Target, an antitoxin SocA-like Panacea domain-containing protein from Pseudomonadota: MAYSAVSVANSIIKLANEKGVNDLTPMKLQKLMYFTQFFYLKNFHELLINDNFVRWKFGPVIPSIYYQLKVYGANRINSYIRQLSPNNEAIVYMMADDDYRGRAVLNKVFEKLGSLNAIQLSALTHRENSSWSKNKTLDTVITVQEMENSEI

Starting design, a 90-residue minibinder: SLQDNENLDYEQLEEMFDKFEALLRKKGYSEKDIDKISEKMFIKLAALAAGEMVLNDKGQFVWLDGSLLDDNEEENKVIDDFMIEELEKR

Predicted structure:
Amino acid sequence: MAYSAVSVANSIIKLANEKGVNDLTPMKLQKLMYFTQFFYLKNFHELLINDNFVRWKFGPVIPSIYYQLKVYGANRINSYIRQLSPNNEAIVYMMADDDYRGRAVLNKVFEKLGSLNAIQLSALTHRENSSWSKNKTLDTVITVQEMENSEI
Amino acid sequence: SLQDNENLDYEQLEEMFDKFEALLRKKGYSEKDIDKISEKMFIKLAALAAGEMVLNDKGQFVWLDGSLLDDNEEENKVIDDFMIEELEKR
Repeated sequence: MAYSAVSVANSIIKLANEKGVNDLTPMKLQKLMYFTQFFYLKNFHELLINDNFVRWKFGPVIPSIYYQLKVYGANRINSYIRQLSPNNEAIVYMMADDDYRGRAVLNKVFEKLGSLNAIQLSALTHRENSSWSKNKTLDTVITVQEMENSEI
Repeated sequence: SLQDNENLDYEQLEEMFDKFEALLRKKGYSEKDIDKISEKMFIKLAALAAGEMVLNDKGQFVWLDGSLLDDNEEENKVIDDFMIEELEKR
């Protein structure tokens, strides 16, 4: 079963702290989330994240994550996203510690892309054979089929 | 400074591109050309943030080997002039 976007976002925040990645801005987080989903889909033919990526001008975005992190602007994210549990507790949800597949993809994404800044990552999502480039209409969902048929 | 572009957020980028695209419309570019030229500016911003482009003595953003993004001198000039002005304000 796929995770909520918040669970994966928090796992990225945690991994950035552990690896000393100090430039995890909201924009960079969104792109790392996108690449995590993309490569998970390519390797396992399943979705890791249970939210849609939408075509914004500067690449794929999960809108709910954008609005939750908007307060940071261009600054480093320094806190986890909290959600209410079914019993109204504010909880930090994360990916399961024993999710071998999900964590392997997340670690590989950080290895290959974690040193790039937000603008570099955004530019990668605009490449000719990218899923984002399959449709010129902004504010549309990037479909699973588009990701499966794309190189990035 | 020119290096400050690596920390721009969505709102700052959108404002910069809206301003640039308005300039291109005033100069008479078609919407199709505006989209293409704006993408070139985005490529240059990314390359600058990565340290892969530098500003030369002629006021042009060039790759480290001195080459231009492409051979469209008019489009490169309108991009580079705008980028210099906007990034120097930061």

On one side of the site, binder helix 2 lies against the target's Met27, Lys57, Phe58, Tyr66 and Lys70. On the other, helix 3 meets the target helix running through Ile119 and His126. All structures and outcomes here are computed, and none is measured. Each round mutates the reference, meaning the best design so far, and mutated residues are always the binder's.

Problem 1. Loop residue Asp9 rests on the target's Gly73 and Ala74. Evaluate asparagine in place of Asp9: is the predicted binding better, worse or equivalent?

Solution. Equivalent, so the reference stays. Asn9 touches the same residues, suggesting that the charge is dispensable.

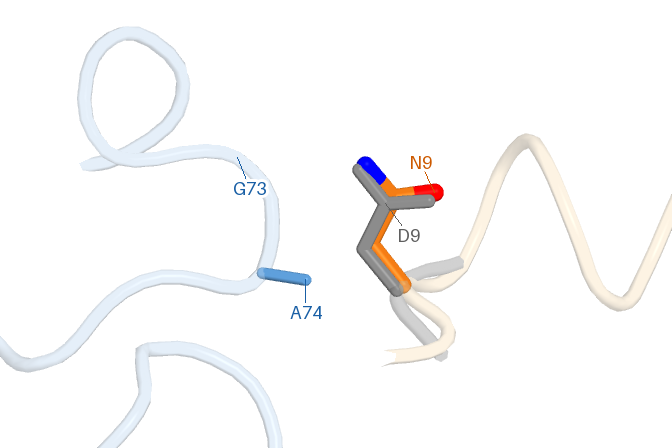
Asparagine in place of Asp9 by target Gly73 and Ala74, with the old side chain gray, the new one orange and target residues blue. Throughout, dashed lines are the polar contacts of just the one model drawn; only those that persist from model to model count as bonds in the text.

Problem 2. Glu14 in helix 2 only grazes the target's Phe58. Is tryptophan in place of Glu14 a predicted gain or loss?

Solution. Seemingly neither, and it is not kept. Trp14 lies against the target's Trp56, Lys57, Phe58 and Tyr66, so added contact alone need not help.

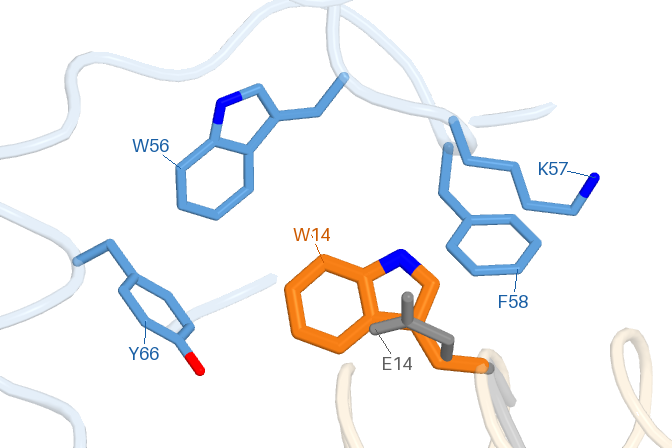
Tryptophan in place of Glu14, with target Trp56, Lys57, Phe58 and Tyr66.

Problem 3. Ala46 in helix 3 sits against the target's Ile119. With histidine in place of Ala46, is predicted binding worse than the reference's?

Solution. Yes, it is worse. No reliable binding position emerges, perhaps because the ring crowds the target helix.

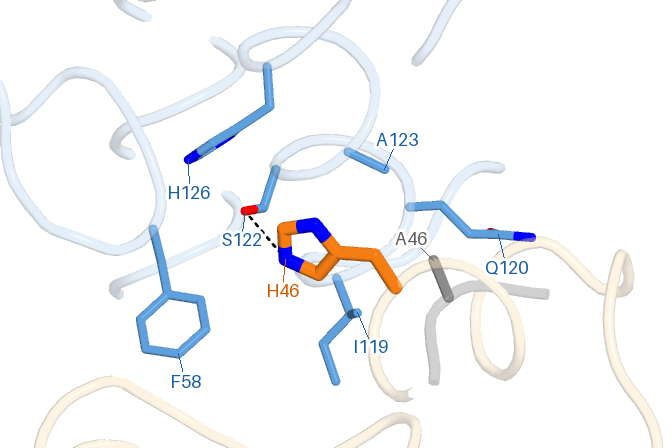
Histidine in place of Ala46, near target Ile119, Gln120 and Ala123.

Problem 4. Phe42 in helix 3 touches the target's Phe58, Ser122, Ala123 and His126, while Ala46 meets its Ile119. Do tyrosine in place of Phe42 and tryptophan in place of Ala46 strengthen the modelled hold?

Solution. No, predicted binding weakens, and the binder's placement is uncertain. Extra bulk is a plausible cause, though neither mutation can be blamed alone.

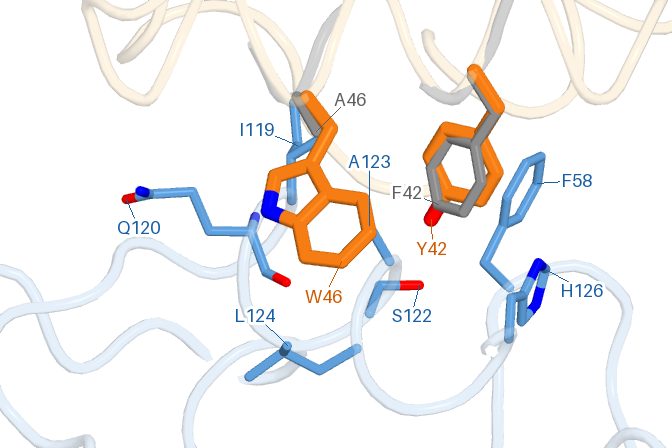
Tyrosine and tryptophan in place of Phe42 and Ala46, overlaid on the earlier pose near target Phe58, Ile119 and His126.

Problem 5. Leu13 in helix 2 contacts the target's Met27 and Phe58, and Phe42 its Phe58, Ser122, Ala123 and His126. Statement: threonine in place of Leu13 with glutamate in place of Phe42 would impair recognition. True?

Solution. True, predicted recognition suffers, with no dependable bound structure. Together these polar residues probably strip hydrophobic cover from the target's Phe58.

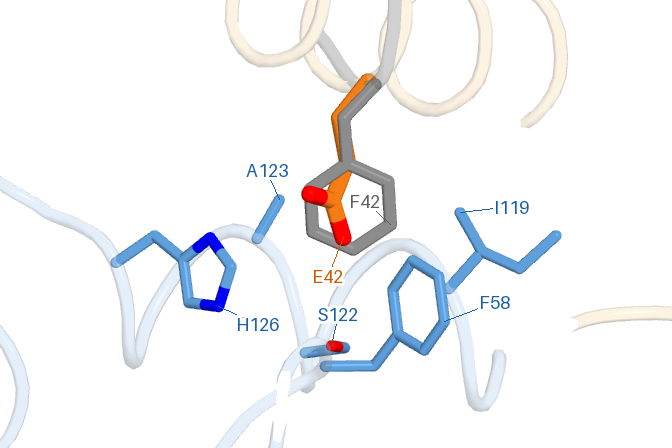
Glutamate in place of Phe42, overlaid on the earlier pose near target Phe58, Ala123 and His126.

Problem 6. Asp9 lies against the target's Gly73 and Ala74. Evaluate histidine in place of Asp9: better, worse or equivalent?

Solution. A worse binder is predicted, and its docking is unclear. A ring may fit this target loop less easily than aspartate or asparagine.

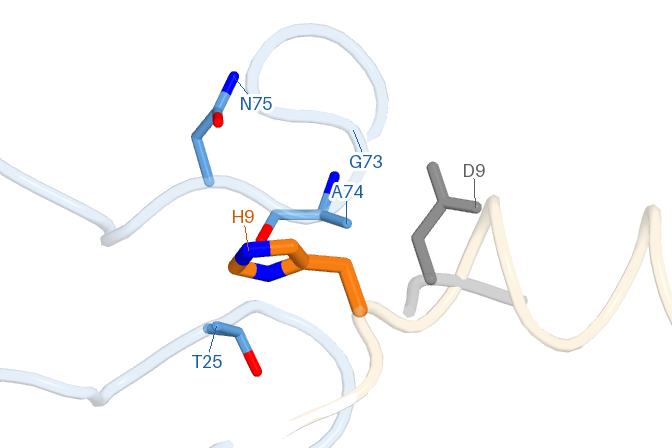
Histidine in place of Asp9, near target Gly73, Ala74 and Asn75.

Problem 7. Tyr10 in helix 2 nestles among the target's Met27, Phe58, Val61 and Tyr66 and hydrogen-bonds to its Lys31. Is methionine in place of Tyr10 a predicted gain or loss?

Solution. Seemingly a loss, with no settled pose. Flexible methionine probably cannot replace the broad ring and its hydroxyl.

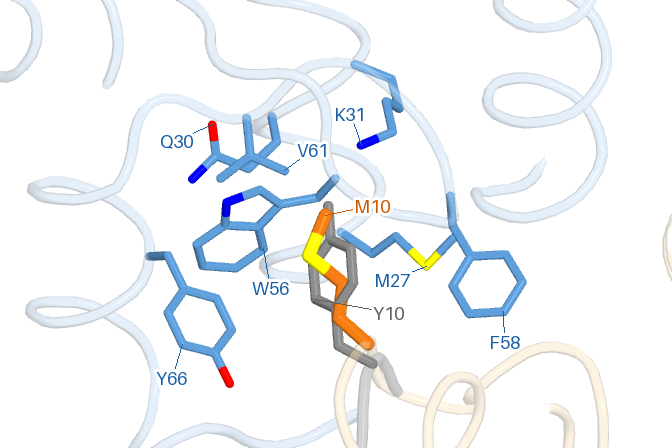
Methionine in place of Tyr10, among target Met27, Lys31, Phe58 and Tyr66.

Problem 8. Ala46 touches the target's Ile119. Is the binder expected to be worse with glutamate in place of Ala46?

Solution. Yes, and it cannot be placed reliably. A longer, charged side chain likely suits this hydrophobic contact poorly. The starting design remains the reference.

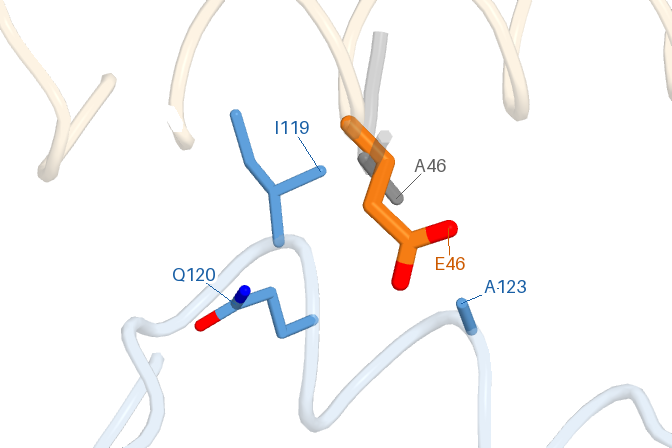
Glutamate in place of Ala46, with target Ile119, Gln120 and Ala123.

Problem 9. Ala46 presents its methyl group to the target's Ile119. Does glycine in place of Ala46 strengthen the modelled hold?

Solution. Yes, greatly, and this becomes the reference. Gly46 makes a backbone hydrogen bond to the target's Asn117, while the target's Gln120 trades contact with binder Ala50 for a hydrogen bond with binder Glu52. Glycine usually costs helix stability, but here it may allow a closer approach.

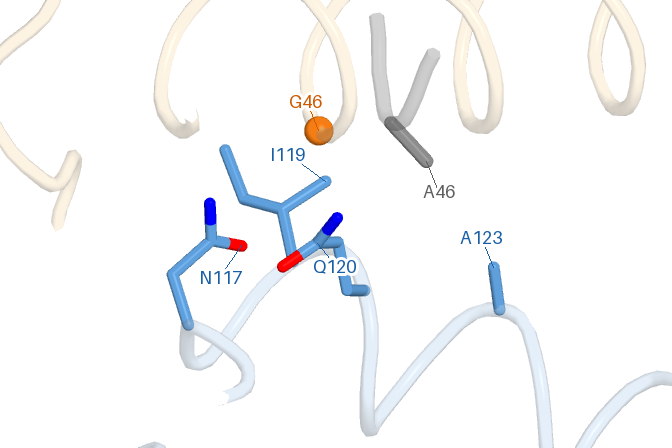
Glycine in place of Ala46, near target Asn117, Ile119 and Gln120.

Problem 10. Loop residue Asn7 hardly reaches the target's Thr25 and Ala74. Statement: aspartate in place of Asn7 would impair recognition. True?

Solution. Not true; predicted recognition improves, and Asp7 is kept. Its contacts remain just as faint and do not explain the gain.

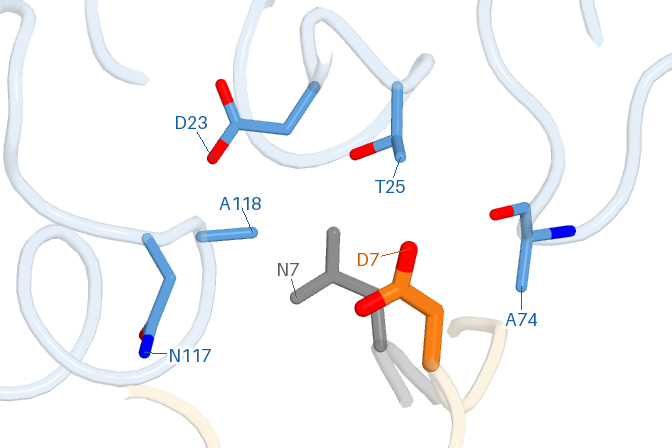
Aspartate in place of Asn7, near target Thr25 and Ala74.

Problem 11. In helix 3, Glu39 hydrogen-bonds to the target's His126, and Gly46 to its Asn117. Evaluate lysine in place of Glu39 with isoleucine in place of Gly46: better, worse or equivalent?

Solution. Predicted binding is far worse, and the pair is dropped. No trustworthy pose results. Charge reversal, crowding at position 46 or both could be responsible.

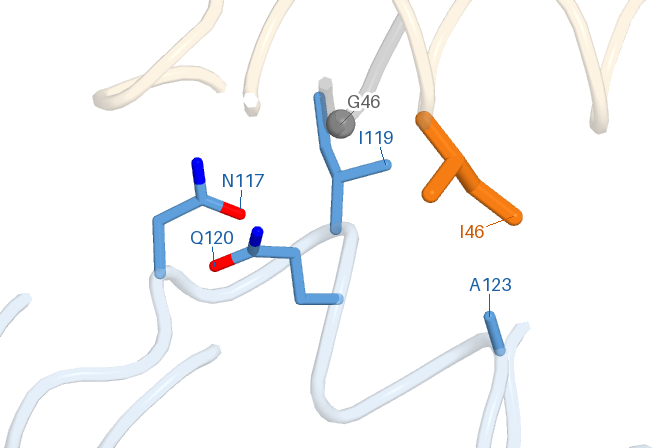
Isoleucine in place of Gly46, near target Asn117, Ile119 and Gln120.

Problem 12. Phe42 now touches the target's Phe58, Ile119, Ser122, Ala123 and His126. Is leucine in place of Phe42 a predicted gain or loss?

Solution. Seemingly a large gain, and it is carried forward. Leu42 keeps these contacts except His126, and binder Glu11 gains a hydrogen bond to the target's Tyr66. The smaller hydrophobic residue may let both helices seat better.

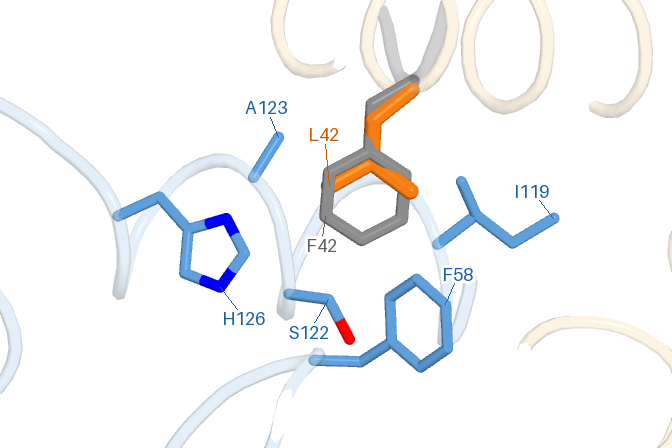
Leucine in place of Phe42, with target Phe58, Ile119, Ser122, Ala123 and His126.

Problem 13. Glu6 in helix 1 skims the target's Ala74, and loop residue Leu8 its Met27 and Ala74. Is the binder worse with valine in place of Glu6 and methionine in place of Leu8?

Solution. No, it is predicted to bind better, and both join the reference. Val6 brushes the target's Ile119, while Met8 keeps leucine's faint contacts. These explain little, and neither mutation earns separate credit.

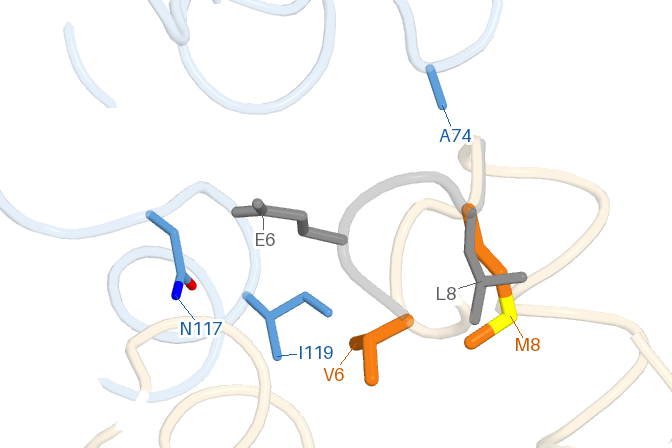
Valine and methionine in place of Glu6 and Leu8, with target Ala74, Asn117 and Ile119.

Problem 14. Leu42 fits against the target's Phe58, Ile119, Ser122 and Ala123. Does tryptophan in place of Leu42 strengthen the modelled hold?

Solution. No, predicted binding gets much weaker, so leucine stays. Trp42 reaches the target's His126 and hydrogen-bonds to its Ile119 backbone. However, binder Glu39 loses the target's His126, and binder Phe17 loses the target's Lys57. The large ring may wedge the partners apart.

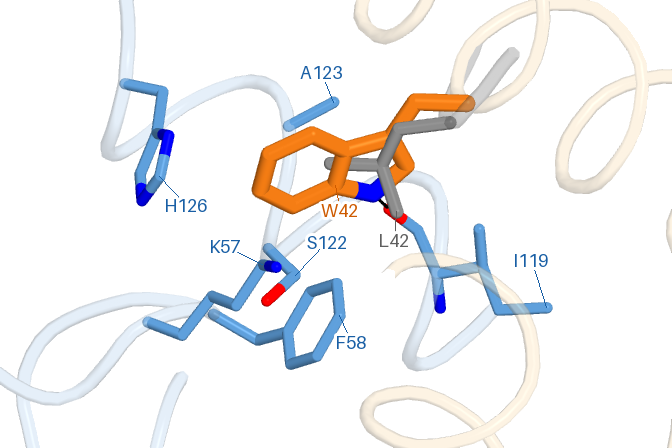
Tryptophan in place of Leu42, near target Lys57, Phe58, Ile119 and His126.

Problem 15. Glu39 lies against the target's His126 and hydrogen-bonds to it, while Leu42 meets the target's Phe58, Ile119, Ser122 and Ala123. Statement: threonine in place of Glu39 with isoleucine in place of Leu42 would impair recognition. True?

Solution. True, predicted recognition falls sharply, and neither is kept. Thr39 scarcely reaches His126, Ile42 exchanges Ile119 for His126, and binder Glu11 loses its bond to the target's Tyr66. Threonine's short reach or isoleucine's branching near the backbone could each contribute.

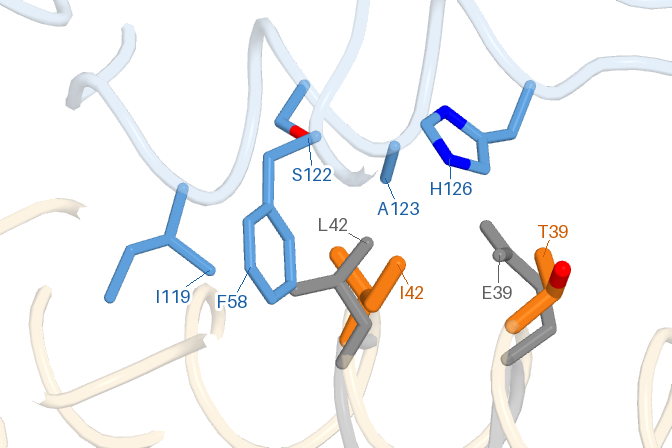
Threonine and isoleucine in place of Glu39 and Leu42, near target Phe58, Ile119 and His126.

Problem 16. Gly46 hydrogen-bonds to the target's Asn117, and Ala50, a helical turn away, grazes its Asn117 and Gln120. Evaluate alanine in place of Gly46 with serine in place of Ala50: better, worse or equivalent?

Solution. Far worse in the prediction, so the reference stands. Ala46 presses on the target's Ile119 and Gln120, Leu42 now meets its His126, and Ser50 stays peripheral. The Asn117 bond and binder Glu52's bond to Gln120 disappear. Round 9 points to the restored methyl group, although serine may contribute.

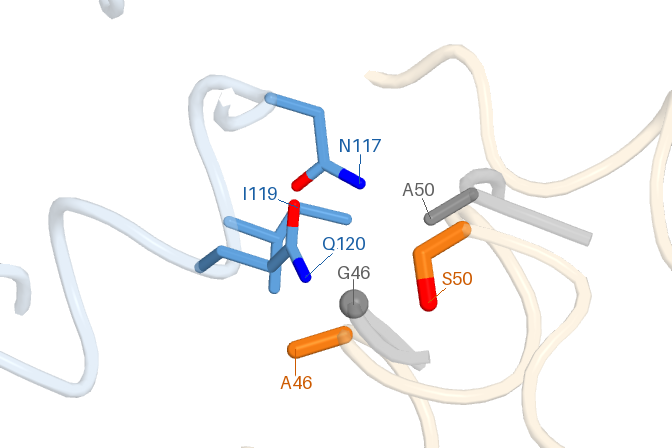
Alanine and serine in place of Gly46 and Ala50, with target Asn117, Ile119 and Gln120.

Problem 17. Asp9 still rests on the target's Gly73 and Ala74. Is phenylalanine in place of Asp9 a predicted gain or loss?

Solution. Seemingly a large loss, and aspartate stays. Phe9 touches the same residues, so contacts alone give no explanation. Alongside rounds 1 and 6, this suggests a preference for small polar side chains.

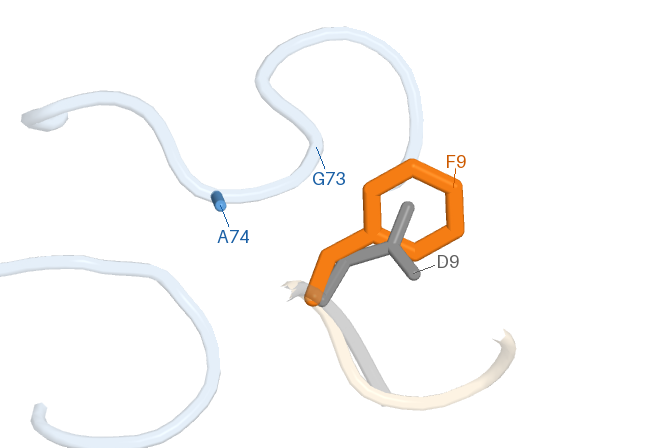
Phenylalanine in place of Asp9, with target Gly73 and Ala74.

The best design comes from round 13. It carries Val6, Asp7, Met8, Leu42 and Gly46, has a confidently modelled interface, and is predicted to bind far better than the start.

Final design: SLQDNVDMDYEQLEEMFDKFEALLRKKGYSEKDIDKISEKMLIKLGALAAGEMVLNDKGQFVWLDGSLLDDNEEENKVIDDFMIEELEKR

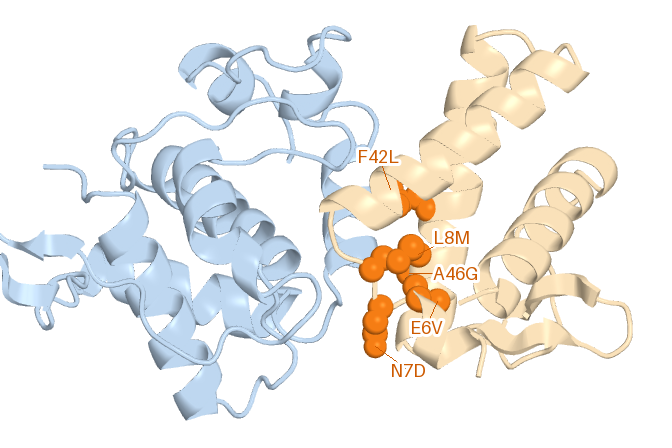
The final complex, with the target pale blue, the binder pale orange and side chains that differ from the start as orange spheres.

The predictions favor hydrophobic cover for the target's Phe58, supplied by binder Tyr10, Leu13, Phe17 and Leu42, with tyrosine preferred to methionine at position 10. Acidic residues border this patch in the final model: binder Glu11 pairs with the target's Lys70, and binder Asp18 and Glu21 with its Lys57, though no round tests them.

Along the target helix, the predictions favor leucine at binder position 42 and glycine at 46, whose backbone bonds to the target's Asn117. On either side, binder Glu39 and Glu52 hydrogen-bond to the target's His126 and Gln120, respectively. Position 9 does best small and polar. The predictions argue against rings at positions 9 and 42, every side chain tried at 46, and new contacts that cost existing ones.